# Reading a nanobody interface with a PadR family regulator

The starting design was a 118-residue nanobody, modelled against a PadR family transcriptional regulator from Mycoplasmatota. All structures and binding outcomes here were computed, and none was measured.

Target sequence: MISSDVIRGHIDTIILNLLTDKDMYGYELVSVIKEKSNSLFNIKEATLYSVLQRLETKELIVSYFGEKSHGRKRRYYKITPLGRAYLKEMIEEWKILKNIMHHMLGVQKDE

Starting binder: QVQLQESGGGLVQAGGSLRLSCAGSGRTSGIFAMAWFRQAPGKEREFVSSINFRDGEIVYRDSVKGRFTIARDNAANAVYLQMNSLKPEDTAVYYCAALDRRYRDVYWGQGTQVTVSS

Structure prediction before any mutation:
């Protein structure tokens, strides 16, 4: 388990990156984050929806109702071209941060 | 903290051309991409085009490819949108947007009206 304070600055990047693969609904994103992090990051639903609302307000993602929910429509989220541009920049910032942390903390990458 | 000003809108006949400009002022050093959006009456705002200043990547909405060209002004945090072969369905308020790494935010202009008459 990782502290929510540690990962808070990176939740936007994680969500935007996952949405580059395909459009997803909120509960699906919770499940994918848990699976891909080997259960080290279990985002709370309330936190996820708060982040999705913030990303949508900035036009980094959009939402729509899909037709694949057996008579019940689910709200899907889709990364926008603006979101893709933002994601590229956030990834570059992460690479810089990672290098800073390795150098300042003396931690070797091959761990 | 970033202010965007659009210009170049107006009334034009179908098949005509317009050139929109957007200039950024204020704390612009963190801007790494700029984009155009548009909103027609009664419709949701939609993406038109973007240019990424870091790697030069340009993206267009499919319906405007080959007709619209986005370009960066070398001297400023500014972009143009050259709109050729305009159609009545291009009628909308056009908004400029800027992505800013320093504040991790998106800034919007006030919009400029484009009207294409048949």
């Amino acid at each position: 388990m990782i502290s929510s304070d540690v990962i808070r600055g990176h939740i936007d990047t994680i969500i935007l990156n996952l949405l580059t693969d395909k459009d997803m609904y909120g509960y699906e994103l919770v499940s994918v984050i848990k699976e891909k992090s080997n259960s080290l990051f279990n985002i709370k639903e309330a936190t996820l929806y708060s982040v999705l609302q913030r990303l949508e307000t900035k036009e980094l993602i959009v939402s729509y109702f899909g037709e694949k929910s057996h008579g019940r429509k689910r709200r899907y989220y889709k990364i926008t071209p603006l979101g893709r541009a933002y994601l590229k920049e956030m990834i570059e910032e992460w690479k810089i941060l990672k290098n800073i942390m390795h150098h300042m903390l003396g931690v070797q990458k091959d761990e | 903290q970033v202010q965007l000003q659009e210009s170049g809108g107006g009334l034009v006949q179908a098949g005509g051309s317009l050139r929109l400009s957007c200039a950024g002022s204020g704390r612009t050093s963190g801007i790494f991409a700029m984009a155009w959006f548009r909103q027609a009456p009664g419709k949701e705002r939609e993406f038109v085009s973007s240019i990424n200043f870091r790697d030069g990547e340009i993206v267009y909405r499919d319906s405007v490819k080959g007709r619209f060209t986005i370009a960066r002004d070398n001297a400023a945090n500014a972009v143009y949108l050259q709109m050729n072969s305009l159609k009545p369905e291009d009628t909308a308020v056009y908004y400029c947007a800027a992505l800013d790494r320093r504040y991790r935010d998106v800034y919007w202009g006030q919009g400029t009206q484009v009207t294409v008459s048949s």

Residues are numbered sequentially along each chain, without an antibody numbering scheme.

The binder sat mainly on the target helix running from P81 past E93. Its framework residues F37 and F47 covered target L82 and P81, while R45 paired with target E59. F32 in CDR1 lay against target Y86 and E89, CDR2 formed salt bridges with K88 and E89, and CDR3 reached from K58 to E93. Each design below was built from the best one so far, called the reference, and compared with it.

## L99→D

Binder L99, in CDR3, packed against target L82, A85 and Y86. The predicted effect of L99→D was neutral for binding, and the reference stood. Aspartate still touched L82 and Y86. Binder D100 and D105 lost their backbone hydrogen bonds to Y86, while V106 reached target L60. Leucine was apparently dispensable despite its greasy surroundings.

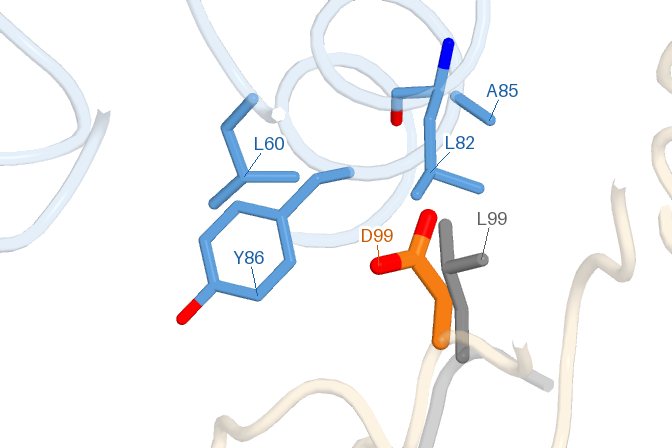
L99→D with target L60, L82, A85 and Y86; close-ups show old side chains in gray, new ones in orange and target residues in blue. In every panel, a dashed line is a polar contact in that particular model; the discussion ignores those that don't recur across predictions.

## R54→H

Binder R54, in CDR2, formed a salt bridge with target E89 and touched E92. Compared with the reference, R54→H produced equivalent predicted binding and was not kept. Histidine hydrogen-bonded to E89, which may have been an adequate substitute.

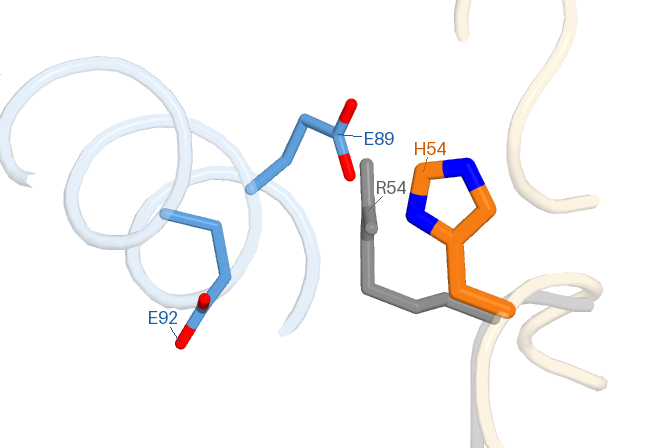
R54→H with target E89 and E92.

## R54→I/D105→E

This design replaced the same arginine along with CDR3's D105, whose backbone hydrogen-bonded to target Y86. The modelled interface was likely as good as that of the reference, which remained. E105 kept the bond, as a backbone interaction allows. I54 only grazed E89, suggesting that the arginine's salt bridge was not essential.

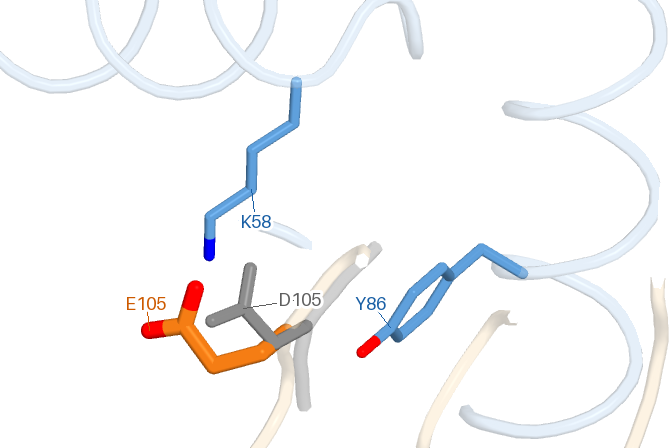
D105→E with target K58 and Y86.

## F32→H

Binder F32 rested on target Y86 and E89. Introduced here, F32→H was a large predicted setback and was dropped. The binder could not be placed reliably. Histidine's smaller, more polar ring probably could not supply phenylalanine's hydrophobic packing.

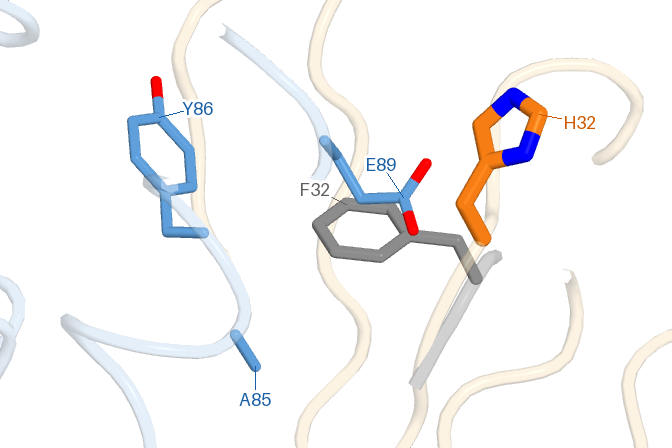
F32→H with target A85, Y86 and E89.

## R104→K/V106→T

In CDR3, R104 made backbone hydrogen bonds with target K58 and Y86 and a salt bridge with E93, while V106 packed on L82. The pair's predicted effect was favorable, and this design became the reference.

K104 kept the K58 and E93 interactions and added packing on M90. T106 lay against K58 and hydrogen-bonded to its backbone, something valine's side chain cannot do. These gains seemingly outweighed the loss of bonds to Y86 from binder positions 100, 104 and 105, though neither change was tested alone.

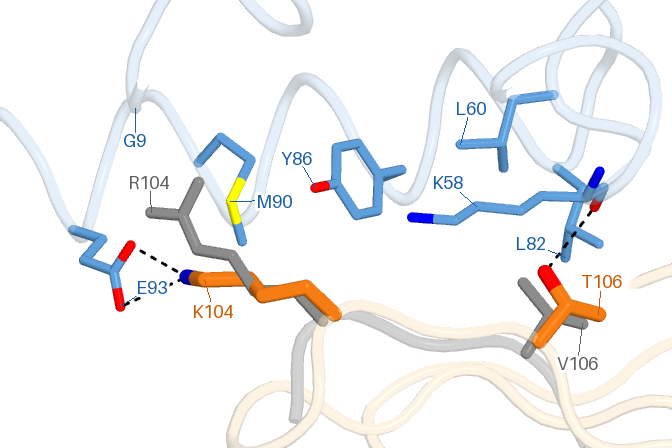
R104→K/V106→T with target G9, K58, L60, L82, Y86, M90 and E93.

## N52→L/T106→P

Binder N52, in CDR2, touched target A85, and T106 held the backbone of K58. N52→L/T106→P produced looser predicted binding than the reference and was discarded. L52 packed on K88 instead, and proline touched K58 without the hydrogen bond. Binder K104 lost M90 and E93, although R101 picked up E93. Removing the hydroxyl and stiffening the loop may have contributed.

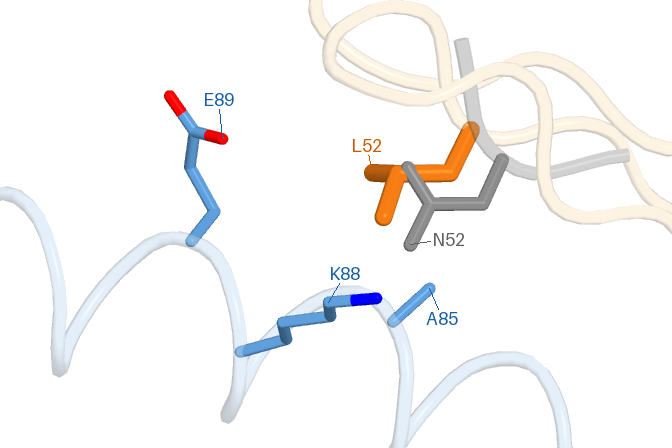
N52→L with target A85, K88 and E89.

## D55→Y/L99→F

Binder D55, in CDR2, paired with target K88, and L99 packed on L82 and Y86. The predicted interface with both changes was far worse than the reference's, so they were set aside. No dependable pose emerged. A lost salt bridge, crowding at position 99, or both could explain it.

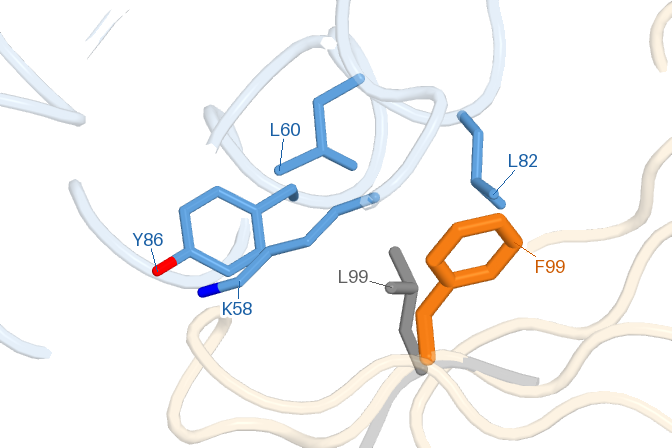
L99→F, laid onto the earlier design's pose, with target K58, L60, L82 and Y86.

## F32→G

This change removed the binder ring lying against target Y86 and E89. F32→G was a large setback for predicted binding and was not retained. As with histidine, the binder's placement became uncertain, supporting the idea that this spot needs a substantial hydrophobic side chain.

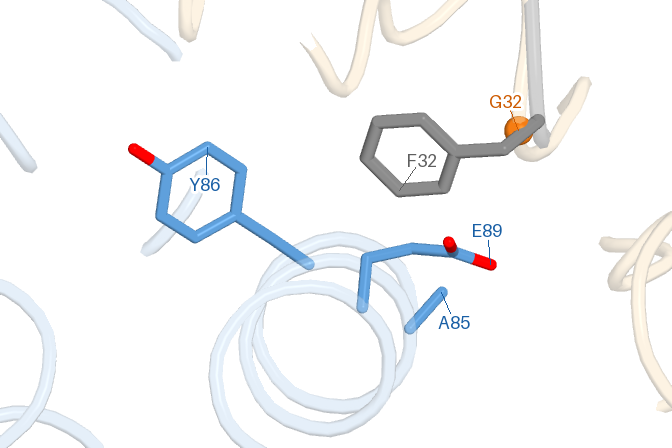
F32→G with target A85, Y86 and E89.

## A33→D/R54→H

Binder A33, in CDR1, lightly brushed target A85, while R54 contacted E89 and E92. The computed effect was strongly unfavorable, leaving the reference in place. There was no trustworthy pose to inspect. Because R54→H alone had been tolerated in the starting design, suspicion fell on aspartate, a charge introduced beside a nonpolar patch.

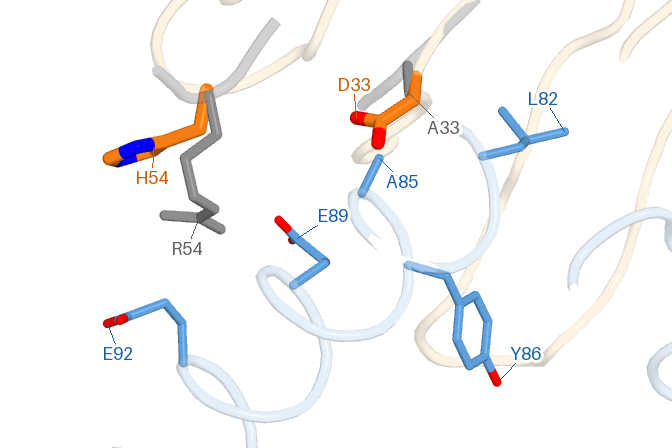
A33→D/R54→H, laid onto the earlier design's pose, with target L82, A85, Y86, E89 and E92.

## R101→V/K104→R

Binder R101, in CDR3, formed a salt bridge with target E89, and K104 contacted K58, M90 and E93. Against the reference, this pair gave weaker predicted binding and was dropped. V101 packed on E89 and M90 but could not pair with the acid. R104 retained K58 and E93 but left M90, and binder R54 lost E92. Either the missing charge or the reversal at 104 could have been costly.

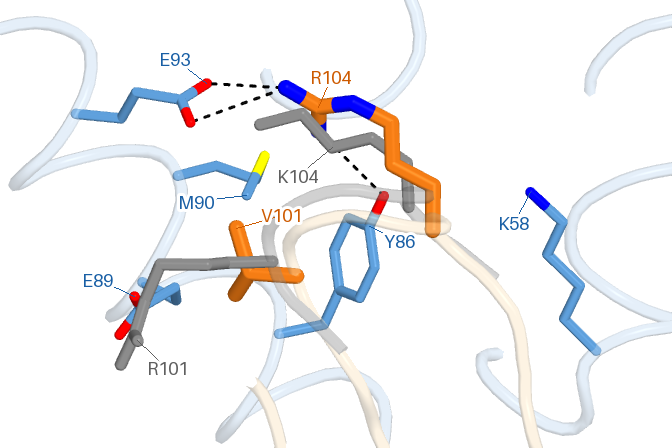
R101→V/K104→R with target K58, Y86, E89, M90 and E93.

## N52→V/V59→L

In CDR2, N52 and V59 touched target A85 and P81, respectively. The modelled interface was likely on a par with the reference, which stayed. Neither new residue made steady contact, and binder K104 lost its bonds to K58 and E93. New contacts, including binder F32 with A85 and R101 with E93, may have compensated.

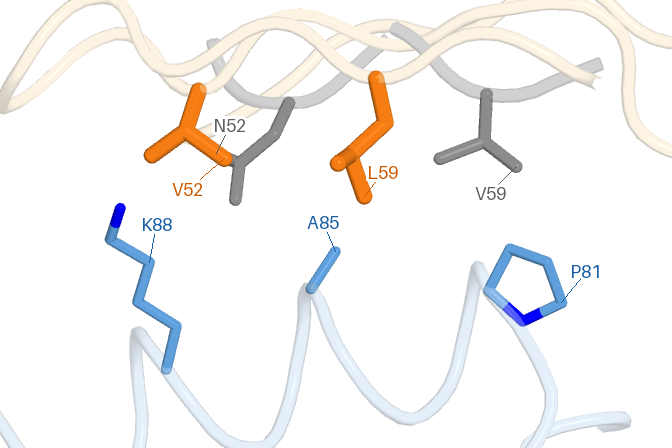
N52→V/V59→L with target P81, A85 and K88.

## F32→W/V59→L

Binder F32 covered target Y86 and E89, and V59 sat on P81. Together, the changes were a predicted setback and were not kept. Tryptophan additionally reached L82 and A85, but the pose shifted. Binder R101 lost its packing on E89, K104 left M90, and D55 came close to the like-charged E89. Since V59→L had been tolerated in another pairing, the larger ring was the likelier cause.

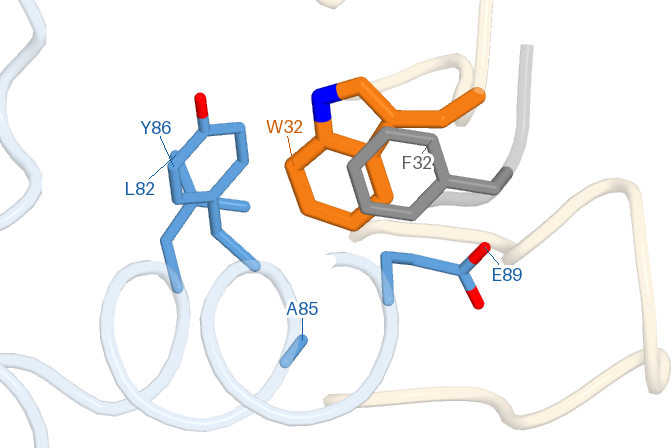
F32→W with target L82, A85, Y86 and E89.

## L99→I/R101→K

Binder L99 packed on target L82 and Y86, and R101 paired with E89. The predicted effect was strongly unfavorable, and the reference stood. Both replacements kept those partners, and binder F32 even gained A85, so the contacts did not explain the result.

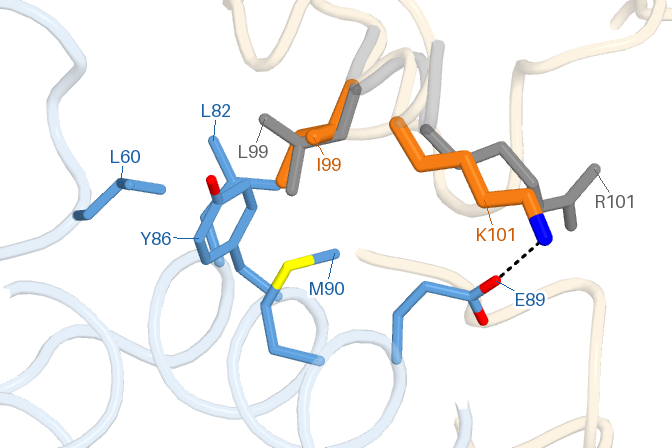
L99→I/R101→K with target L60, L82, Y86, E89 and M90.

## S29→D/L99→A

Binder S29, in CDR1, had no steady target contact, whereas L99 lay against L82 and Y86. S29→D/L99→A produced tighter predicted binding and became the reference.

D29 also made no lasting contact, and A99 only skimmed leucine's former partners. Binder K104 gained a backbone hydrogen bond to Y86, while R54 lost E92. Less bulk at 99 may have let CDR3 settle closer, although a contribution from D29 could not be excluded.

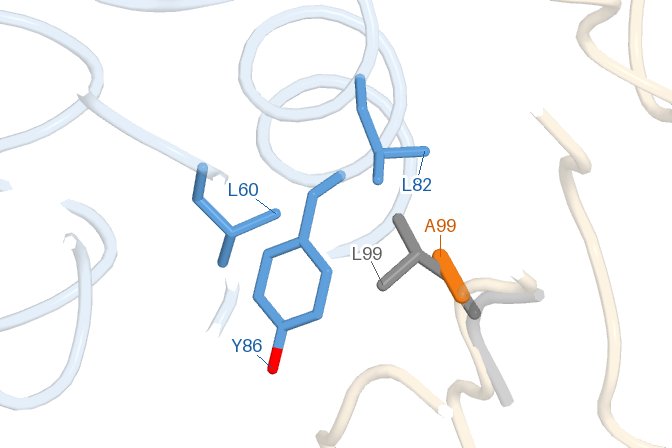
L99→A with target L60, L82 and Y86.

## N52→K/D55→E

Binder N52 touched target A85, and D55 paired with K88. The computed interface was far worse than that of the reference, and the pair was discarded. No convincing pose was found. Lysine may have been repelled by K88, or the longer acid may have fitted poorly.

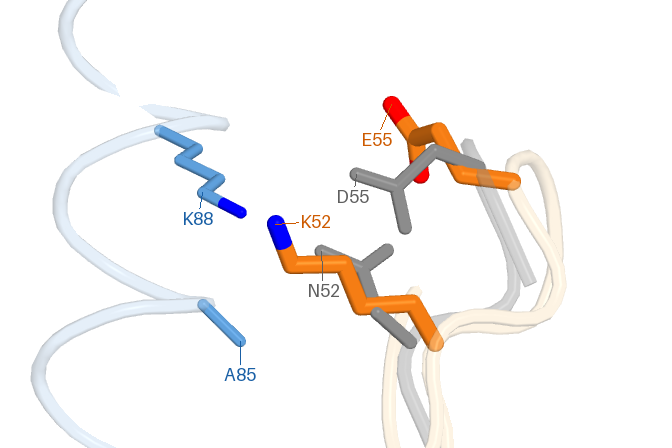
N52→K/D55→E, laid onto the earlier design's pose, with target A85 and K88.

## A97→G

Binder A97, at the base of CDR3, just grazed target L82. Introduced alone, A97→G was a predicted improvement and became the reference.

Glycine made no steady contact itself. However, binder W108 now packed on L82, R101 added a salt bridge with E93, and R45 regained its pairing with E59. Removing the methyl group probably gave neighboring residues room or freedom to fit better.

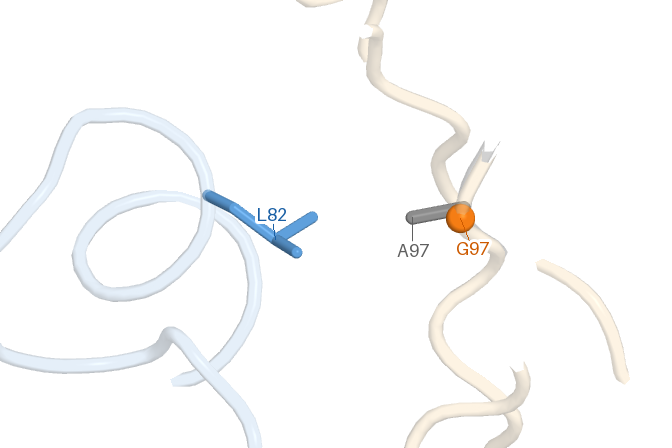
A97→G with target L82.

## A33→D/N52→Q

Binder A33 brushed target L82 and A85, and N52 packed on A85. The predicted effect was strongly unfavorable, so the reference remained. The binder again lacked a reliable pose. This repeated the earlier result with aspartate at 33, though glutamine may have shared the blame.

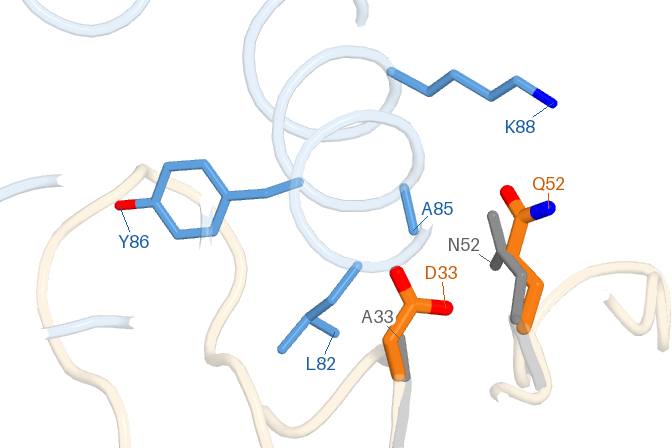
A33→D/N52→Q, laid onto the earlier design's pose, with target L82, A85, Y86 and K88.

## The final design

The best design carried S29→D/A97→G/L99→A/R104→K/V106→T. It had a confidently modelled interface and far better predicted binding than the start.

Final binder: QVQLQESGGGLVQAGGSLRLSCAGSGRTDGIFAMAWFRQAPGKEREFVSSINFRDGEIVYRDSVKGRFTIARDNAANAVYLQMNSLKPEDTAVYYCGAADRRYKDTYWGQGTQVTVSS

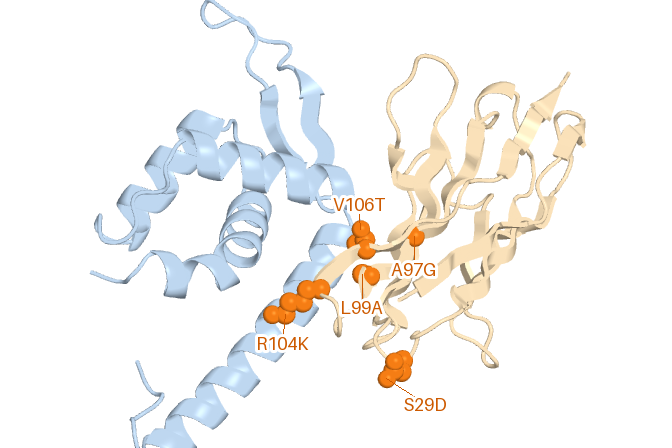
The whole final complex, with the target pale blue, the binder pale orange and the side chains that differ from the start as orange spheres.

## What this target wants

The predictions favor a hydrophobic center with matched charges around it. Binder F32 covers target Y86 and E89, and none of the replacements tried matched it. Framework F37, F47 and W108, never varied, cover the patch around target P81 and L82. Small residues at binder 97 and 99 appear to help the surfaces meet.

Around that center, the favored binder offers R101 and K104 to target E89 and E93, D55 and E57 to K88, and R45 to E59. Threonine at 106 supplies a hydrogen bond to the backbone of K58. Binder position 54 seems more forgiving.

The predictions argue against shrinking or enlarging F32 and, from paired changes only, against aspartate at 33, long polar residues at 52, isoleucine or phenylalanine at 99, and replacing D55 or R101.